The target was a DUF4349 domain-containing protein from Pelotomaculum sp. PtaB.Bin117.

Target sequence: MLSNGINVTSTNLTLAVDDLAGARAKAVKLAYSYGAVMQMFPEEQSGSKKVATIRLTVASEQAAGSITELAGIGALIERKDENKDITSYYNETLIKYHDTQAQINSAGGGEERQRLAALAASYKQQLDDWNAEAGKRVITLRLEDK

Starting minibinder sequence: QAFVFYFSADSKNAKEQLEKGMRIFEKNKDKMSPSDRQIFLLMLEQLAENGGLKKAFKEFKKKLQ

Predicted structure:
């Protein structure tokens, strides 16, 4: 019976910080200490503020402690918790992956086959990312320079 | 589009993760701000320290100059 879905549980933390570079460095070191899988995003400008985002995936048993330590990097502006059932997105992407593989088998050559291979790799990476995040806590840390 | 690099504290794959990260950095460094380059290099340094690969990382940094 299909009572189980594929779920990603997320915590979004937005902090105001005095020293963005120092705060980013502290977040990286903390993520490393948790054994987190970490995704770094380019620093952005949002209005008059510099913003840096770091996305971490931590084991469920470490979630409460890690959220507490990460929130302590700066002044908490916002915390938002979500749970997403990504089953439909996952299944749709899996179908696209298999369809793309089938197209590779019928491709005439060269550039078209290479394009399709790159597309299949992209779908595979998304599926692998979701598999890694399922049943864990995803923490998105948005650091805003004061 | 976000620049994404995955790593973990699991030292089992530290060499592989460091080599992948170094390739990603070289490919993208000209598109990164100075602050983004600094943070990415900090991430690689952490991997190198835990993997006993500090010499390899030092050589990589020299090559970048």
């Amino acid at each position: 019976m299909l009572s189980n879905g594929i779920n990603v549980t997320s915590t979004n933390l937005t902090l105001a910080v005095d020293d963005l570079a120092g705060a980013r460095a502290k977040a990286v070191k903390l993520a490393y200490s948790y054994g987190a899988v970490m995704q770094m995003f380019p620093e952005e400008q949002s209005g008059s503020k510099k913003v840096a985002t770091i996305r971490l995936t931590v084991a469920s048993e470490q979630a409460a402690g890690s959220i507490t330590e990460l929130a302590g990097i700066g002044a908490l502006i916002e915390r938002k918790d979500e749970n997403k059932d990504i089953t439909s997105y996952y299944n749709e992407t899996l179908i696209k992956y298999h369809d793309t593989q089938a197209q590779i088998n019928s491709a005439g050559g060269g550039e078209e086959r290479q394009r399709l291979a790159a597309l299949a790799a992209s779908y595979k990476q998304q599926l692998d990312d979701w598999n890694a995040e399922a049943g864990k806590r995803v923490i998105t840390l948005r650091l805003e320079d004061k | 589009q976000a620049f994404v690099f995955y790593f973990s504290a699991d030292s089992k794959n530290a060499k592989e993760q460091l080599e992948k990260g170094m390739r990603i950095f070289e490919k993208n460094k000209d598109k990164m701000s100075p602050s983004d380059r600094q943070i990415f290099l900090l991430m690689l340094e952490q991997l190198a320290e835990n993997g006993g690969l500090k010499k390899a990382f030092k050589e990589f940094k020299k090559k970048l100059q």

Every structure here, and the effect of every mutation, was predicted by a computer model rather than measured.

The first design, F7Y+M43F+N50F, ranked lower than the starting binder, which remained the incumbent. In a binder loop, Tyr7 kept the backbone hydrogen bond that Phe7 had made to target Met38, but traded contact with target Tyr32 for Met40. On the binder's second helix, Phe43 met target Val28 and Met38 where methionine had met Val28 and Met40, and Phe50 settled against Tyr32. The added bulk may have crowded the interface, though no single mutation could be blamed.

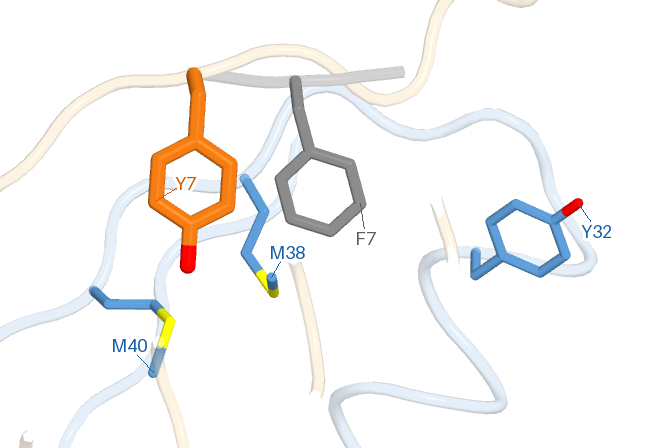
F7Y, with the old side chain in gray, the new one in orange, and target Tyr32, Met38 and Met40 in blue. Each close-up shows one of several predicted models, with close polar atoms joined by dashes; only those that persist from model to model count as bonds in the text.

With Y6F+F7Y+M43K, predicted affinity fell sharply. The model could not place this binder reliably, leaving no new contacts to interpret. In the incumbent, binder Tyr6 had hydrogen-bonded to target Gln39, and binder Met43 had rested on target Val28 and Met40. Losing the hydroxyl or putting a charged lysine on that greasy patch could have been costly, as could the change at position 7.

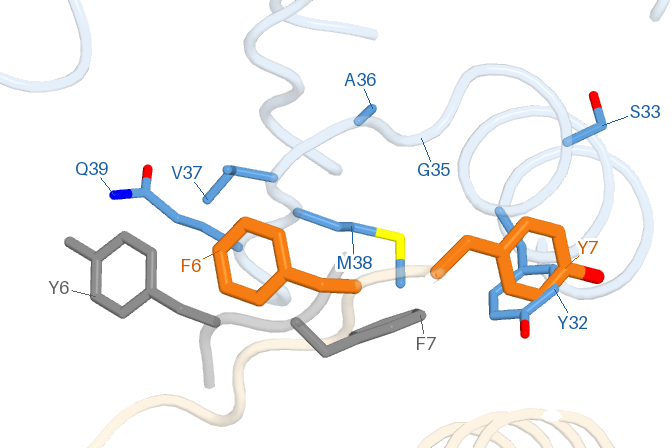
F7Y and Y6F, laid onto the earlier design's pose, near target Tyr32, Val37, Met38 and Gln39.

F5L, in the binder's first strand, left predicted binding about the same, and the incumbent stayed. Phe5 had only grazed target Met38, Gln39 and Met40, and leucine grazed just Met38. At this stage the aromatic ring seemed to contribute little.

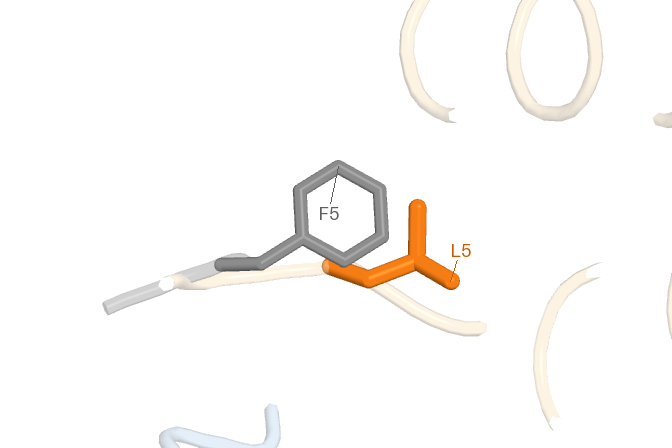
F5L, with no target residue close enough to be drawn.

On the same strand, F3M ranked about level with the incumbent and was not kept. Phe3 had leaned on target Met40 and Pro42, which methionine hardly reached. Meanwhile binder Phe5 gained contact and a backbone hydrogen bond with target Met40, and binder Phe7 lost touch with target Tyr32. The gains and losses may have cancelled.

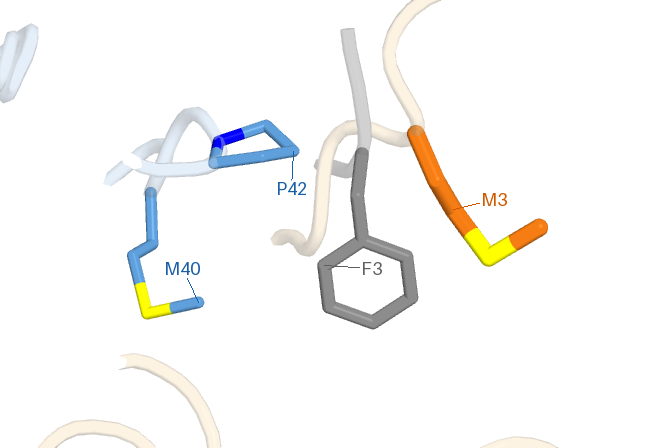
F3M beside target Met40 and Pro42.

A2S was predicted to improve binding and became the incumbent. Ala2, in the loop leading into the binder's strand, had merely brushed target Pro42. Serine hydrogen-bonded to target Gln39 and lay against both it and Phe41. A small hydroxyl side chain is a natural partner for a glutamine amide, and this foothold apparently outweighed the losses: binder Tyr6 gave up its own hydrogen bond to Gln39, and binder Phe3 its packing against target Met40.

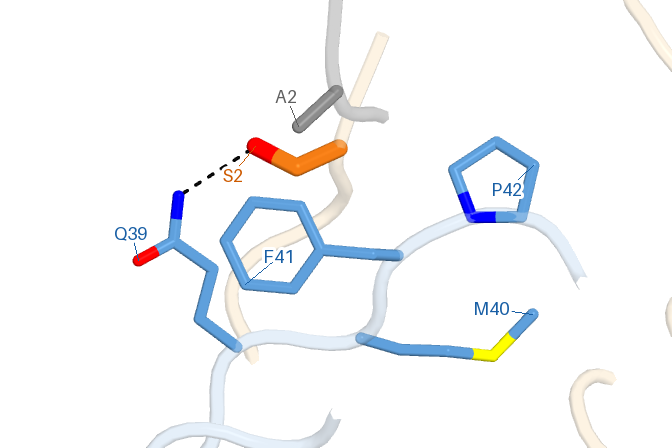
A2S alongside target Gln39, Met40, Phe41 and Pro42.

F3Y+Y6H+S35G ranked higher, and all three mutations were carried forward. Binder Tyr3 retained a backbone hydrogen bond to target Met40, and His6 sat against target Val37 as tyrosine had. On the binder's second helix, Gly35 gave up serine's hydrogen bonds to target Arg24 and Glu43, while neighbouring Asp36 came up against the similarly charged Glu43. These contacts did not explain the gain, and the mutations' separate effects remained unknown.

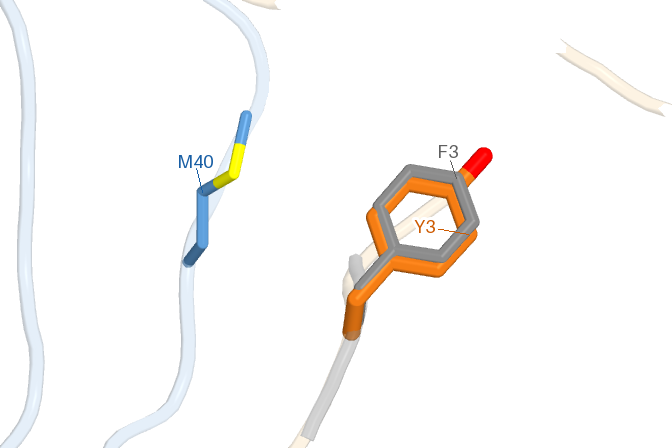
F3Y next to target Met40.

V4I made the binder less likely to bind, by the model. Valine and isoleucine at this strand position both rested against target Gln39. Both are branched residues well suited to strands, and the contacts offered no reason why the extra carbon should hurt.

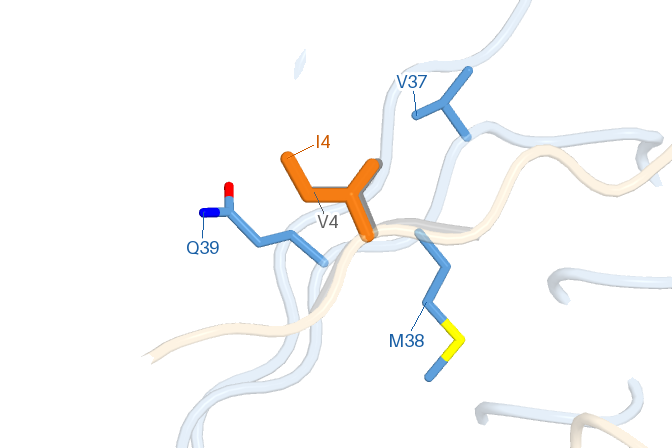
V4I opposite target Val37, Met38 and Gln39.

Predicted affinity held steady with S2T, so serine stayed. Threonine made the same hydrogen bond to target Gln39 and the same contacts with Gln39 and Phe41. That suggested the shared hydroxyl was the useful feature at binder position 2, with the added methyl group simply tolerated.

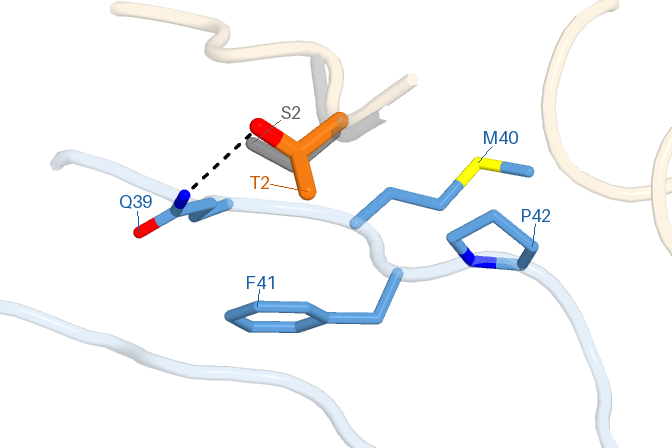
S2T alongside target Gln39, Met40, Phe41 and Pro42.

D36E was predicted to impair binding severely. From the binder's second helix, Asp36 had formed a salt bridge with target Arg24, hydrogen-bonded to the backbone of target Glu43, and nestled against Met40 and Pro42. With glutamate, the model found no dependable arrangement for the complex. Since the charge was unchanged, reach was the likely problem: one more methylene could have pushed the carboxylate beyond the spot where it satisfied both arginine and backbone.

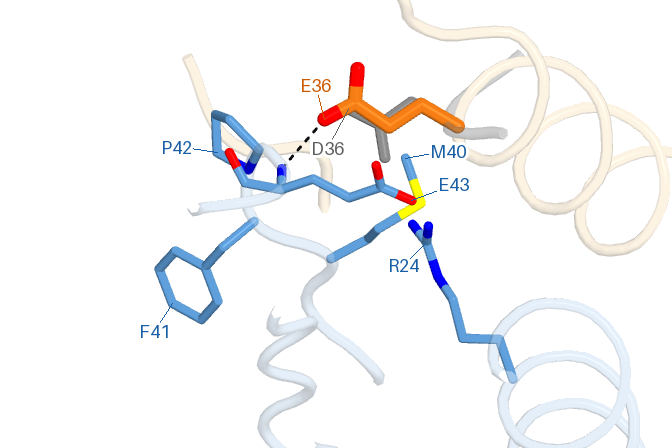
D36E among target Arg24, Met40, Pro42 and Glu43.

The F5Y design ranked lower. In this incumbent, binder Phe5 made a backbone hydrogen bond to target Met38, the kind that joins neighbouring strands in a sheet. Tyr5 lost that bond and only skimmed the target, and binder Ser2 let go of target Gln39 and Phe41. Binder Tyr3, Val4 and His6 picked up contacts, suggesting that the added hydroxyl had nudged the strand into a less favourable fit.

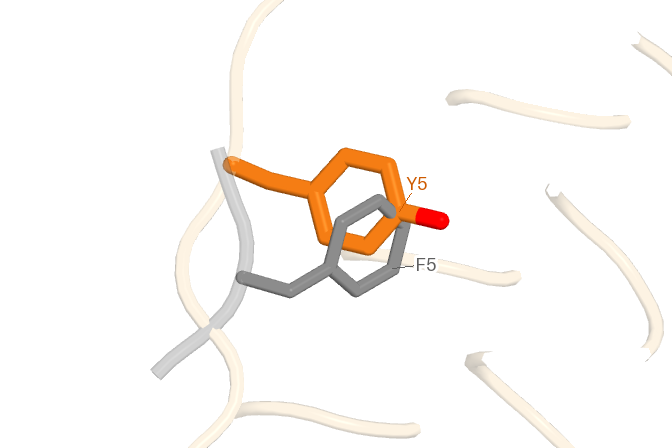
F5Y, with the old binder laid onto the new pose and no target residue near enough to be drawn.

Predicted affinity fell with M43F alone. Phenylalanine on the binder's second helix touched target Val28, Met38 and Met40, just as methionine had, so the contacts themselves did not account for the drop. One plausible reading was that a rigid ring took up too much room, even on a hydrophobic surface that suited its chemistry.

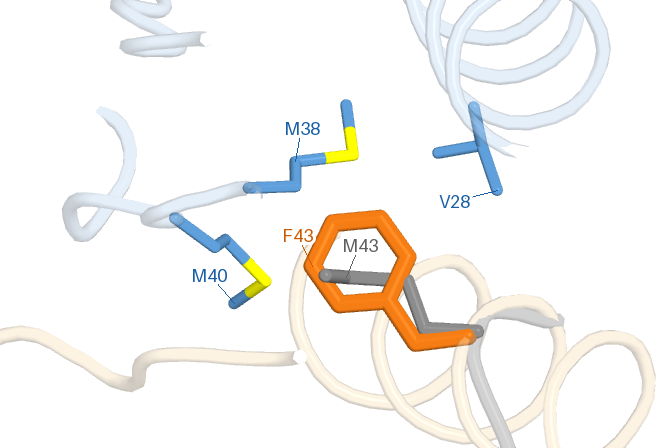
M43F facing target Val28, Met38 and Met40.

F7Y on its own was predicted to impair binding. By now, binder Phe7 lay among target Ala31, Tyr32, Gly35 and Met38, where the target's helix turns into a strand, and its backbone hydrogen-bonded to target Ala36. Tyrosine kept that bond but lost Ala31, and binder Asp36 parted from target Met40. The largely nonpolar niche seemed a poor home for a hydroxyl at the ring's tip.

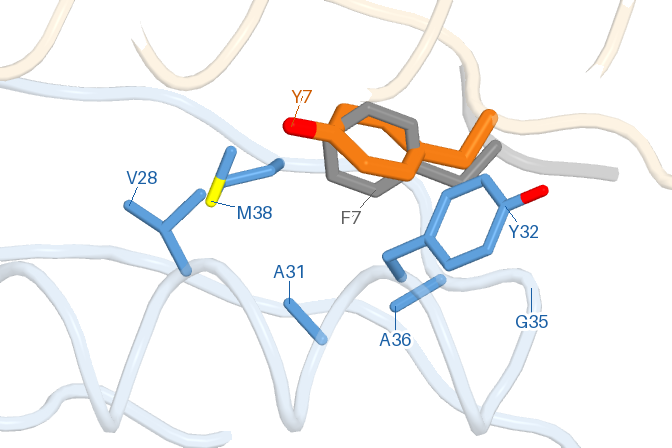
F7Y among target Ala31, Tyr32, Gly35, Ala36 and Met38.

At the same position, F7E ranked below the incumbent. Of phenylalanine's partners, glutamate retained only target Tyr32. The backbone hydrogen bond to target Ala36 disappeared, as did the one between binder Phe5 and target Met38. A charged group is costly to bury, which may explain why it failed to fill the niche and why the adjoining strand loosened.

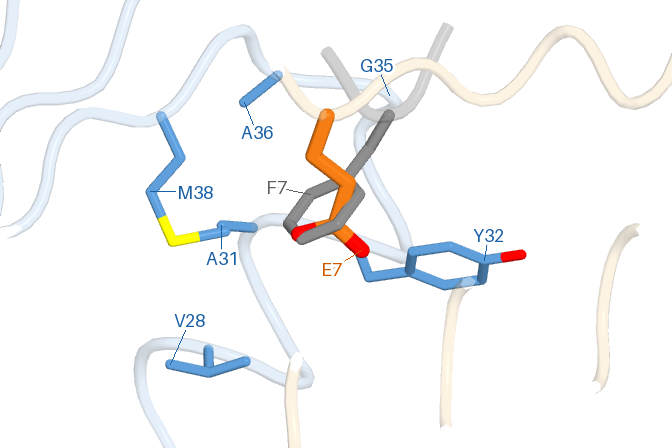
F7E near target Ala31, Tyr32, Gly35, Ala36 and Met38.

Predicted affinity rose with Q46L, giving a new incumbent. Glutamine and leucine at this position on the binder's second helix both lay against target Tyr32, and nearby binder Leu42 gained contact with target Lys29. Leucine probably made the better neighbour for the aromatic ring, since it offered a nonpolar surface with no amide needing hydrogen bond partners.

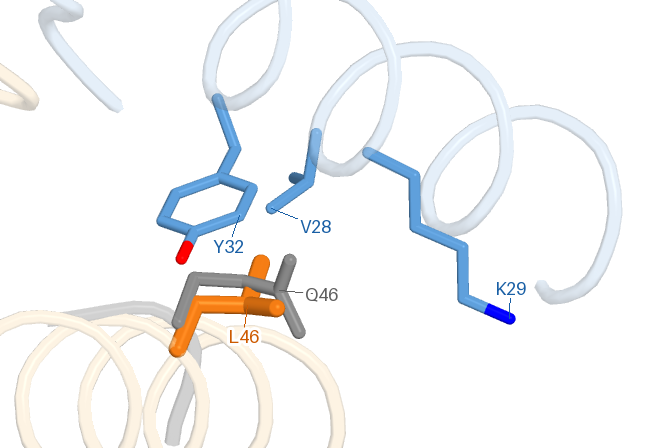
Q46L facing target Val28, Lys29 and Tyr32.

M43A made the design more likely to bind, by the model, and was kept. Methionine had contacted target Val28, Met38 and Met40, whereas alanine scarcely reached Val28 and Met38. Other binder residues filled in: Phe5 now pressed against target Met38 and Met40, and Phe40 against target Met40. A small side chain apparently let these rings close in, consistent with the lower ranking of bulky phenylalanine at position 43.

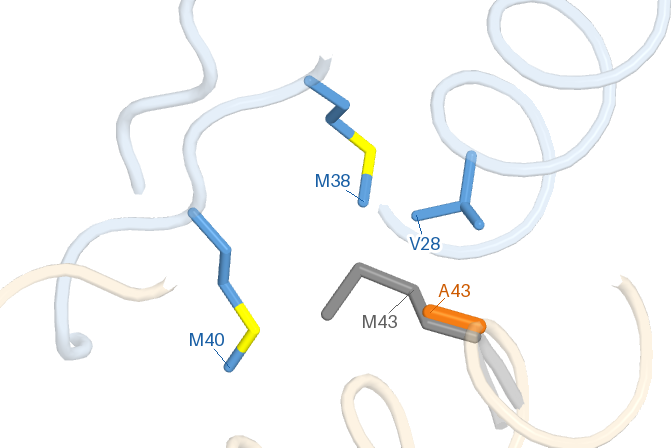
M43A facing target Val28, Met38 and Met40.

V4I+S8D+K12E made no appreciable difference to the ranking, and the incumbent stood. Binder Ile4 met target Gln39 as valine had. In the binder's loop, Asp8 loosened serine's contact with target Gly35, while position 12, on the first helix, had no lasting target contact before or after. V4I alone had ranked lower, so either the accompanying mutations or the updated incumbent may have masked its cost.

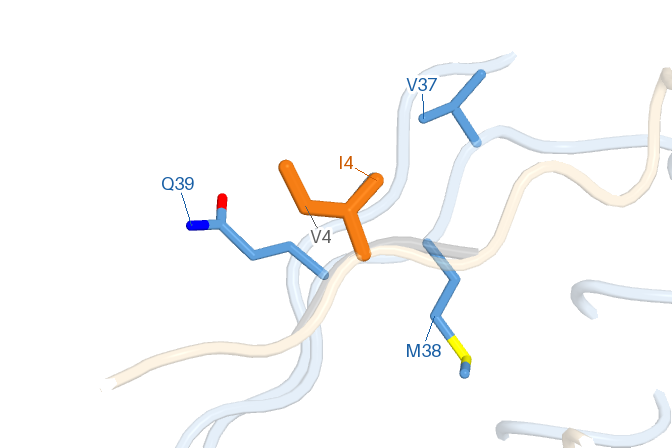
V4I beside target Val37, Met38 and Gln39.

F7L lowered predicted affinity. Leucine preserved the backbone hydrogen bond to target Ala36 and contacts with target Ala31, Tyr32 and Met38. However, both it and binder Ser8 lost contact with target Gly35, and binder Asp36 lost target Met40. Together with the tyrosine and glutamate results, this suggested that the niche favoured phenylalanine's flat shape as well as its hydrophobicity.

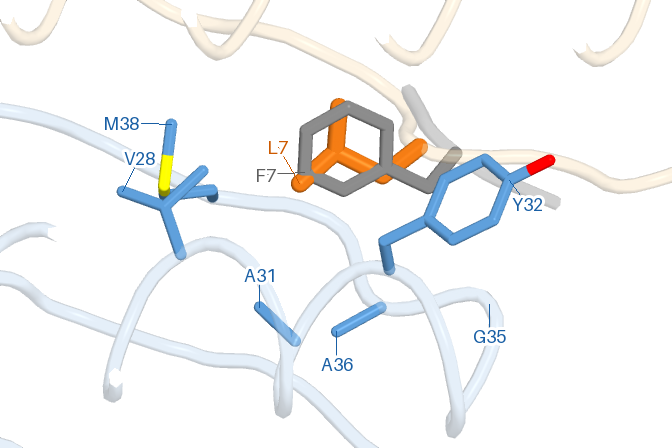
F7L among target Ala31, Tyr32, Gly35, Ala36 and Met38.

V4I+P34K+I39L ranked far lower. On the binder's second helix, Leu39 kept isoleucine's contacts with target Arg24 and Met40 but exchanged Ala25 for Val28, and position 34 had no consistent target partner in either form. Binder Ile4 still met target Gln39, yet binder Ser2 lost its hydrogen bond to that residue, and Tyr3 its backbone bond to target Met40. Fraying at the start of the strand may have driven the drop, but it could not be traced to one mutation.

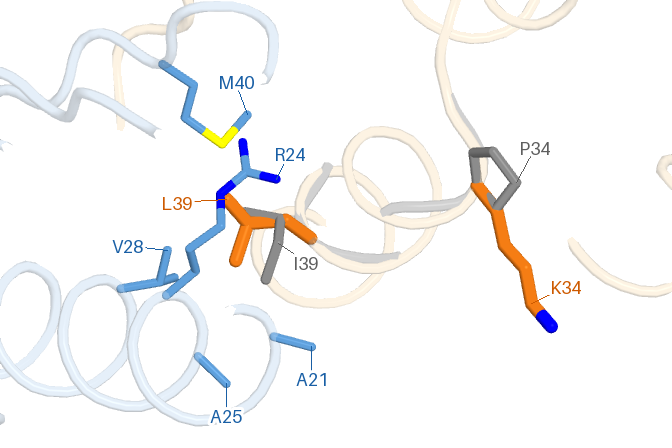
I39L and P34K, shown with target Ala21, Arg24, Ala25, Val28 and Met40.

The best design overall carried A2S+F3Y+Y6H+S35G+M43A+Q46L. It ranked far higher than the starting binder, and its interface was predicted with confidence.

Final sequence: QSYVFHFSADSKNAKEQLEKGMRIFEKNKDKMSPGDRQIFLLALELLAENGGLKKAFKEFKKKLQ

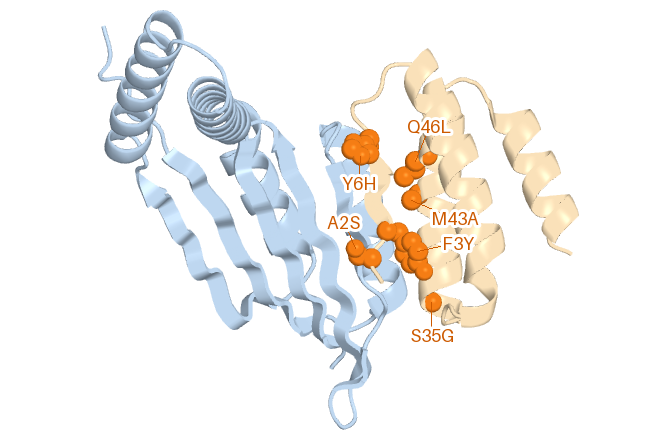
The final complex, with the target in pale blue, the binder in pale orange, and side chains that differ from the start as orange spheres.

For this target, the predictions favoured a binder that paired a strand with the target's strand and laid a helix across the adjacent hydrophobic surface. The pairing ran through backbone hydrogen bonds from binder positions 3, 5 and 7 to target Met40, Met38 and Ala36, respectively. It was best supported by serine or threonine at position 2, bonding to target Gln39, and by valine at 4. Phenylalanine served well at 5, although leucine was tolerated early on, and it outranked every replacement tried at 7, beside target Ala31 and Tyr32.

On the binder's helix, the model preferred a short acidic side chain, Asp36, for target Arg24 and the Glu43 backbone. Nonpolar Ile39, Phe40 and Leu42 covered target Met40 and the target helix, with Leu46 against target Tyr32 and a small alanine at 43 apparently leaving room for the surrounding rings. The predictions argued against lengthening Asp36, adding bulk at 43, putting a ring hydroxyl at 5 or 7, or placing a negative charge at 7, and against changes that undid the strand's backbone hydrogen bonds.